Redesigning an antibody Fv against an HPt domain-containing protein

The target is an HPt domain-containing protein from a Rhodospirillaceae bacterium, possibly represented here by a single domain. The site lies on helices and mixes hydrophobic side chains with polar and charged ones.

Target sequence: MASEPGPAIDLDHLGIYTQGNRDLELELLTMFLPNAQGYVDAMAEQAEVVHDSEAWWMSAHSLKGVSLGVGAGQLAELAEAAELLRDGAAHRRQEQIAALRSALERVRRFVAELG

Starting Fv: VH: QVQLVQSGAEVKKPGASVKVSCKASGYTFTDYDISWVRQAPGQGLEWMGWISPKSGYTNYAQKLQGRVTMTTDTSTSTAYMELRSLRSDDTAVYYCARDNQRLFEILDLWGRGTLVTVSS VL: DIQMTQSPSSVSASVGDRVTITCRASQGIFLLLAWYQQKPGKAPKLLIYAFFILQSGVPSRFSGSGSGTDFTLTISSLQPEDFATYYCQQSKNVRFTFGGGTKVEIK

Folding the sequences together gives this model.
């Protein structure tokens, strides 16, 4: 099991859209960050729900999609793992939220350094 | 080569059910979700729901909750959509489409459609 | 669910005309908007995703723009093969929705 995270953003993937244009990269990622933060916050509101939480799963799924789209590989992997906690224990969900927040902060720092 | 092949046209009576199949080929079936979209004659596109072959999770359009079931068989790379308690206004072409999650959940590959006619 | 209001419902235009189609979402959808083209008797075809990115093989006369809730598809110089119906679609939430469509007809 590889534990080394890849880059916060896969610029080759993002380059599919941007063709290396730095201004466009910054625009996409600046729009991405508050959107991704919103999904993580919505999941946190569901962390203590006993048993099945559709709202948890919906936010995790959406976060995975936008993360894959911008090339945020670690965040996408953590969001996919979060999907599996739809009926998971609260402590597992809390651990996942912490991991997601850490990964999102990595992306935020990457964007700050890119600009 | 990369394609979605749908089952043939169906004629049904009100109250019956229909199950449309969608066989994927040329790509890794479990890497993409499958959406179902229908279009009544002369009308626009209506998203019905999606299924993840990897997880088995589904999400259905609100107006179809309780009447639709989407399933997959990963051993045959086939998705299914079953619509129950058919009404005449369910007459439509039913499309399956591949959801490319890596490109912001877009429907980048479509089947040719299956006409389902509901008439007495 | 997020409502997508597409306008106009139809437009009559000539070859060479600039055609503009708009789509408004009932709430912010980030960049999660796609445009599809559909010709009679055919399945829809993806034109644009992430509101501005052209799908491979789509001519450069097509372009997309927008922000948050308001999005535009532009055909800069209409060609005979562009007479079709165009749909926007949002994927912000897990339940996708389409706009009502815009039929582009020959004048």
């Amino acid at each position: 099991m590889a534990s080394e995270p890849g880059p916060a953003i896969d610029l080759d993937h993002l380059g599919i859209y941007t063709q290396g244009n730095r201004d466009l990269e910054l625009e996409l990622l600046t729009m991405f960050l508050p959107n991704a933060q919103g999904y993580v916050d919505a999941m946190a509101e569901q962390a203590e729900v006993v048993h099945d939480s559709e709202a948890w799963w919906m936010s995790a799924h959406s976060l995975k999609g936008v993360s894959l789209g911008v090339g945020a590989g670690q965040l996408a992997e953590l969001a996919e793992a979060a999907e599996l906690l739809r009926d998971g224990a609260a402590h597992r969900r809390q651990e996942q939220i912490a991991a997601l927040r850490s990964a999102l902060e990595r992306v935020r720092r990457f964007v700050a350094e890119l600009g | 080569q990369v394609q979605l092949v749908q089952s043939g046209a169906e004629v049904k009576k009100p109250g019956a059910s229909v199950k449309v199949s969608c066989k994927a080929s040329g790509y890794t079936f479990t890497d993409y979700d499958i959406s179902w979209v229908r279009q009544a004659p002369g009308q626009g596109l209506e998203w019905m729901g999606w299924i993840s072959p990897k997880s088995g999770y589904t999400n259905y359009a609100q107006k179809l909750q309780g009447r639709v079931t989407m399933t997959t068989d990963t051993s045959t790379s086939t998705a299914y959509m079953e619509l129950r308690s058919l009404r005449s206004d369910d007459t439509a072409v039913y499309y399956c489409a591949r959801d490319n999650q890596r490109l912001f959940e877009i429907l980048d590959l479509w089947g040719r459609g299956t006409l389902v006619t509901v008439s007495s | 669910d997020i409502q997508m209001t597409q306008s106009p419902s139809s437009v009559s235009a000539s070859v060479g005309d600039r055609v503009t189609i708009t789509c408004r979402a009932s709430q912010g959808i980030f960049l999660l908007l796609a445009w599809y083209q559909q010709k009679p008797g055919k399945a829809p075809k993806l034109l644009i995703y992430a509101f501005f990115i052209l799908q491979s093989g789509v001519p450069s006369r097509f372009s997309g723009s927008g922000s948050g809730t308001d999005f535009t598809l532009t055909i800069s110089s209409l060609q005979p093969e562009d007479f079709a119906t165009y749909y926007c679609q949002q994927s912000k939430n897990v339940r996708f929705t389409f706009g009502g469509g815009t039929k582009v007809e020959i004048k």

All structures here are computed, and the effect of each replacement is inferred from a prediction of the interface rather than measured. Numbering runs sequentially along each chain, not by an antibody scheme. Each variant is made from, and compared with, the working design, meaning the best so far.

1. Heavy-chain p.Tyr57Gly in CDR-H2, with light-chain p.Lys92Gln and p.Val94Pro in CDR-L3, is predicted to boost binding. Glycine gives up packing against target Trp57. Glutamine keeps a hydrogen bond to target Tyr39 and trades lysine's other bonds, to Asn35 and Tyr39, for a backbone hydrogen bond with Ser62. Proline, like valine, rests against target Trp57, Met58 and His61, and may stiffen the loop. No replacement can be credited alone, and all are carried forward.

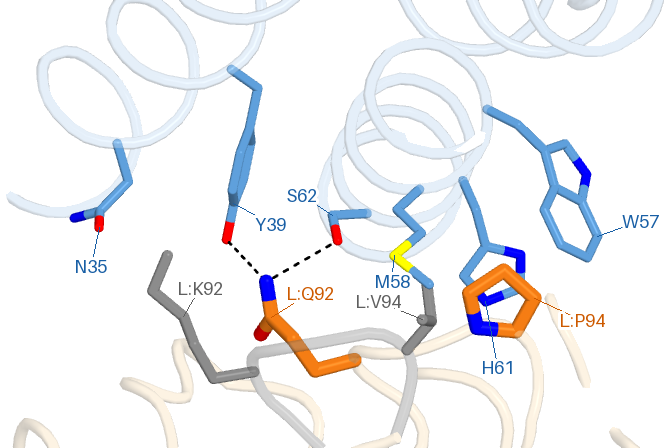
Light-chain p.Lys92Gln and p.Val94Pro near target Tyr39, Trp57 and Ser62, with old side chains gray, new ones orange and target residues blue. Only one of the repeated predictions is pictured each time, with dashes for its possible hydrogen bonds; some don't hold up in repeat predictions, and the text doesn't count them.

2. With light-chain p.Ile53Pro in CDR-L2 and p.Asn93Ser and p.Pro94Arg in CDR-L3, computed binding goes down sharply. In the working design, the isoleucine meets target Tyr17, the asparagine grazes Met58 and His61, and the proline covers the Trp57 patch. The variant cannot be placed reliably, so a distorted loop or an ill-suited charge is only a possible cause.

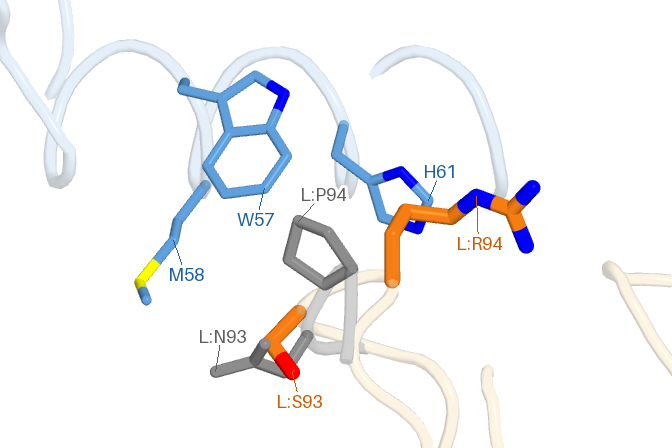
Light-chain p.Pro94Arg and p.Asn93Ser, overlaid on the earlier pose beside target Trp57, Met58 and His61.

3. Heavy-chain p.Leu103Ile in CDR-H3, with light-chain p.Leu31Lys, p.Ser91Thr and p.Pro94Gly, is predicted to diminish binding greatly. No dependable pose emerges. Lysine brings charge to CDR-L1 where leucine meets hydrophobic target Leu28 and Val66, and glycine may loosen CDR-L3. The other replaced residues contact target Tyr17 and His61, so they could also contribute.

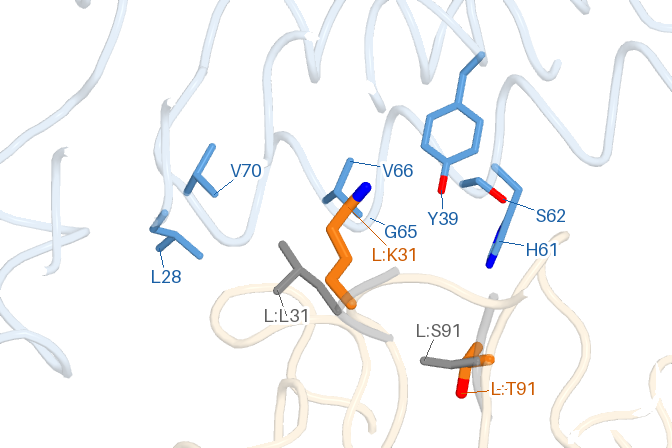
Light-chain p.Leu31Lys and p.Ser91Thr, overlaid on the earlier pose near target Leu28, His61 and Val66.

4. Combining heavy-chain p.Phe104Pro with light-chain p.Leu32Gly and p.Asn93Tyr sends computed binding far down. The CDR-H3 ring that lies against target Tyr17, Gly69 and Val70 is removed, as is the CDR-L1 leucine over Gly65 and Val66. Lost hydrophobic coverage is a plausible cause, although the new contacts are uncertain.

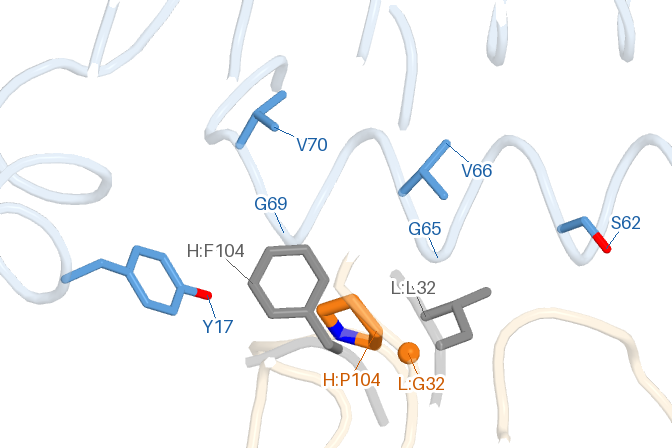
Heavy-chain p.Phe104Pro and light-chain p.Leu32Gly with target Tyr17, Val66 and Gly69.

5. Heavy-chain p.Asn59Gln, p.Arg102Lys and p.Phe104Met, plus light-chain p.Leu31Tyr, are predicted to diminish binding severely. The original residues contact target Trp57, His13, Tyr17 and Leu28, respectively, and the variant has no trustworthy placement. Lysine preserves charge and methionine preserves hydrophobicity, but neither reproduces the flat group it replaces, which may matter here.

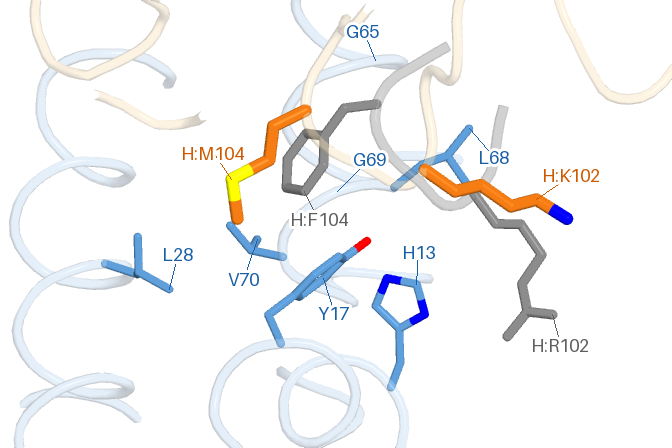
Heavy-chain p.Phe104Met and p.Arg102Lys with target His13, Tyr17 and Gly69.

6. After heavy-chain p.Arg102Leu and p.Phe104Pro and light-chain p.Tyr49Phe and p.Pro94Lys, computed binding goes down steeply. The framework tyrosine only brushes target Tyr17, whereas the other replaced residues engage His13 and the Tyr17 and Trp57 patches. They seem likelier causes, but no reliable pose is available to check.

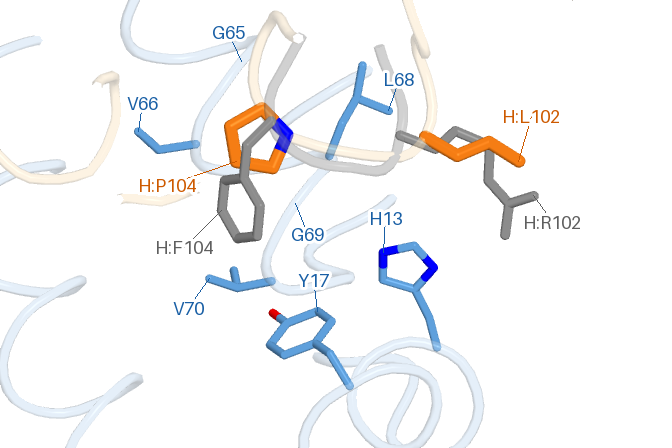
Heavy-chain p.Phe104Pro and p.Arg102Leu, overlaid on the earlier pose near target His13 and Tyr17.

7. Heavy-chain p.Leu103Gly and p.Glu105Asp, with light-chain p.Pro94Ile, are predicted to diminish binding. Glycine scarcely reaches target Tyr17, which leucine covers, and the shorter aspartate loses glancing contacts around His61. Isoleucine retains target Trp57 and His61 but not Met58. Thinner packing may outweigh a new hydrogen bond from heavy-chain Asn100 to target Tyr17.

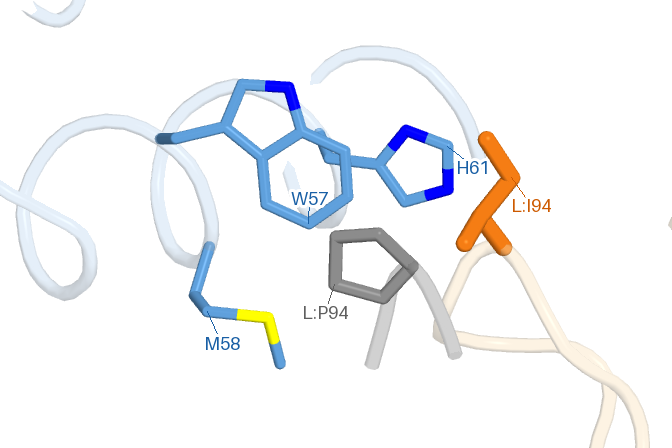
Light-chain p.Pro94Ile with target Trp57, Met58 and His61.

8. With heavy-chain p.Gly57Tyr, p.Glu105Asn and p.Leu107Ile and light-chain p.Leu32Gln, computed binding goes down. The restored tyrosine now meets target Leu84, asparagine stays peripheral, and isoleucine, like leucine before it, makes no lasting contact. Glutamine still covers target Gly65 and Val66, perhaps at the cost of burying a polar amide.

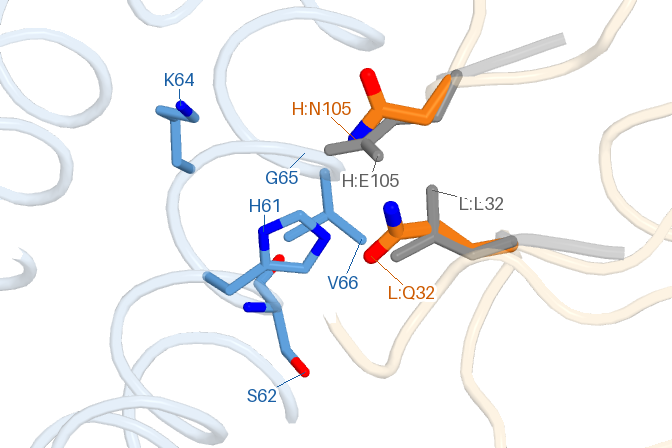
Light-chain p.Leu32Gln and heavy-chain p.Glu105Asn with target His61, Gly65 and Val66.

9. Heavy-chain p.Arg102Gly and p.Phe104Leu, together with light-chain p.Ile53Pro and p.Ser91Tyr, are predicted to diminish binding greatly. Side chains facing target His13 and Tyr17 shrink, while a bulky ring replaces the serine beside target His61. Gaps and crowding are both conceivable, but the pose is unresolved.

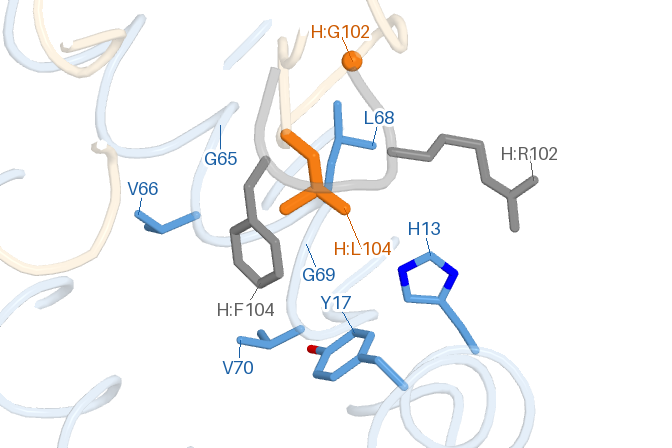
Heavy-chain p.Phe104Leu and p.Arg102Gly, overlaid on the earlier pose near target His13, Tyr17 and Val70.

10. Light-chain p.Ile53Thr alone takes computed binding far down. The smaller, more polar threonine still meets target Tyr17, but the Fv shifts. Heavy-chain Arg102 loses its backbone hydrogen bond with target His13, heavy-chain Phe104 leaves Val70, and light-chain Leu31 leaves Val66. The cost appears to come from this wider rearrangement.

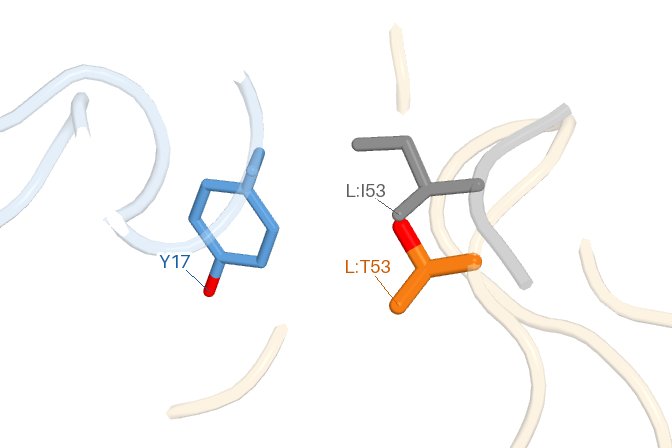
Light-chain p.Ile53Thr with target Tyr17.

11. Light-chain p.Asn93Ser alone is predicted to boost binding. Asparagine only skims target Met58 and His61, whereas serine makes a backbone hydrogen bond with His61, and light-chain Arg95 gains contact with target Trp57. The smaller residue may let CDR-L3 settle closer, which suggests that its companions caused the drop in variant 2. Serine joins the working design.

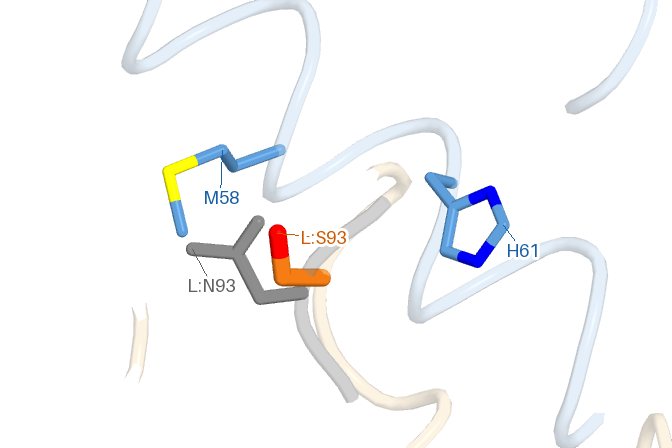
Light-chain p.Asn93Ser with target Met58 and His61.

12. With heavy-chain p.Asn100Asp and p.Glu105Ser and light-chain p.Leu32Ser and p.Ile53Thr, computed binding goes up. Local contacts do not explain it: aspartate makes no steady contact, glutamate's hydrogen bond to target His61 disappears, and the light-chain replacements loosen contact with Val66 and Tyr17. Gains elsewhere may compensate, as heavy-chain Trp50 meets target Trp57 and His61, and heavy-chain Leu103 reaches Ile16. All are carried forward, including the threonine that is costly in variant 10, whose effect seems to depend on context.

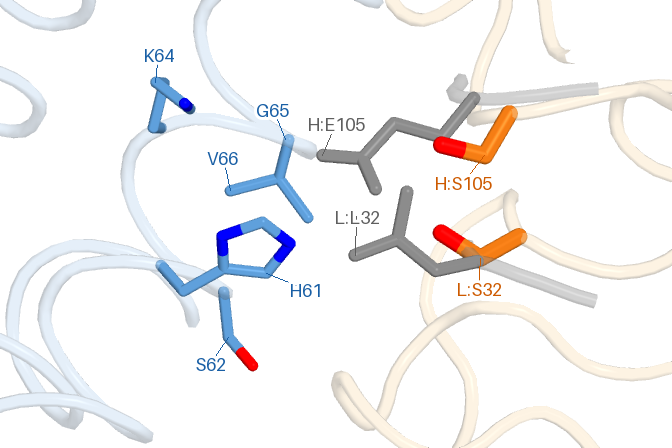
Light-chain p.Leu32Ser and heavy-chain p.Glu105Ser with target His61, Gly65 and Val66.

13. Light-chain p.Pro94Met is predicted to diminish binding sharply. Methionine keeps target Trp57 and Met58 but loses His61, and light-chain Gln92 loses its backbone hydrogen bond with target Ser62. This isolated change suggests that proline supplies a loop shape that hydrophobicity alone cannot.

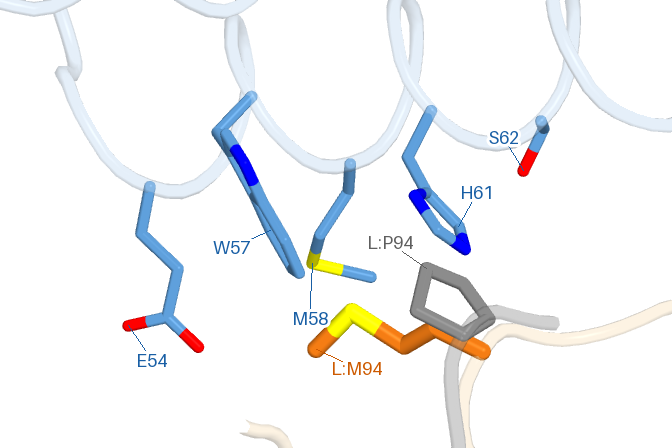
Light-chain p.Pro94Met with target Trp57, Met58, His61 and Ser62.

14. Heavy-chain p.Arg102Lys and p.Leu103Lys, with light-chain p.Ser32Ile and p.Arg95Pro, drive computed binding far down. The lysines lose the backbone hydrogen bond with target His13 and the packing against Ile16 and Tyr17. Isoleucine finds no stable partner, and proline cannot keep arginine's salt bridge to target Glu54. The Fv moves, and new contacts, including a salt bridge from heavy-chain Lys54 to target Glu80, apparently fail to compensate.

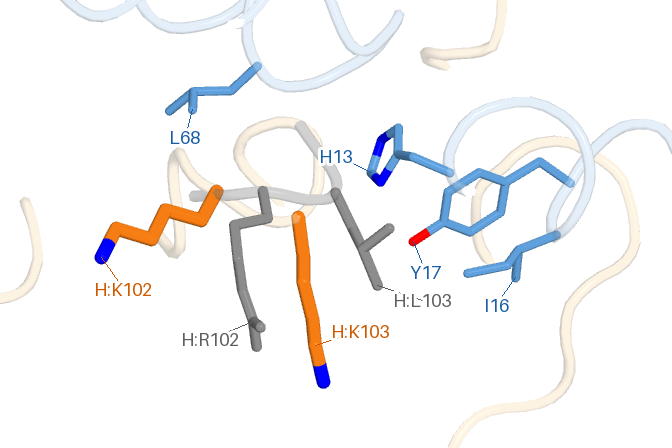
Heavy-chain p.Arg102Lys and p.Leu103Lys with target His13, Ile16, Tyr17 and Leu68.

The best design is variant 12, with predicted binding far above the start. It carries heavy-chain p.Tyr57Gly, p.Asn100Asp and p.Glu105Ser, and light-chain p.Leu32Ser, p.Ile53Thr, p.Lys92Gln, p.Asn93Ser and p.Val94Pro.

Final Fv: VH: QVQLVQSGAEVKKPGASVKVSCKASGYTFTDYDISWVRQAPGQGLEWMGWISPKSGGTNYAQKLQGRVTMTTDTSTSTAYMELRSLRSDDTAVYYCARDDQRLFSILDLWGRGTLVTVSS VL: DIQMTQSPSSVSASVGDRVTITCRASQGIFLSLAWYQQKPGKAPKLLIYAFFTLQSGVPSRFSGSGSGTDFTLTISSLQPEDFATYYCQQSQSPRFTFGGGTKVEIK

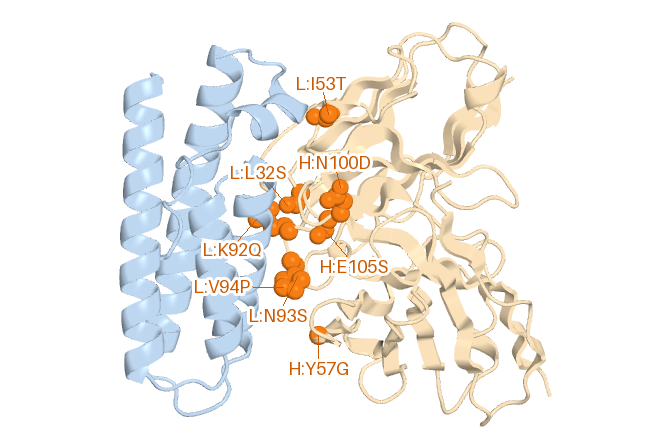
The final complex, with the target pale blue, the Fv pale orange and side chains that differ from the start as orange spheres.

Against this target, the predictions favor hydrophobic and aromatic coverage around its Tyr17, Leu28 and Val66. Heavy-chain Leu103 and Phe104 and light-chain Phe30, Leu31, Tyr49 and Phe52 provide it, although none is tested alone. In light-chain CDR-L3, they favor Gln92 hydrogen bonding with target Tyr39 and Ser62, a small Ser93, and a rigid Pro94 against target Trp57, Met58 and His61. Single replacements support the serine and the proline.

The favored design also keeps heavy-chain Arg102 beside target His13 and light-chain Arg95 paired with target Glu54. The predictions argue against replacing light-chain Pro94, and against combinations that strip or add charge to the central hydrophobic contacts. Small polar residues at heavy-chain position 105 and light-chain positions 32 and 53 are supported only as a set, together with heavy-chain Asp100.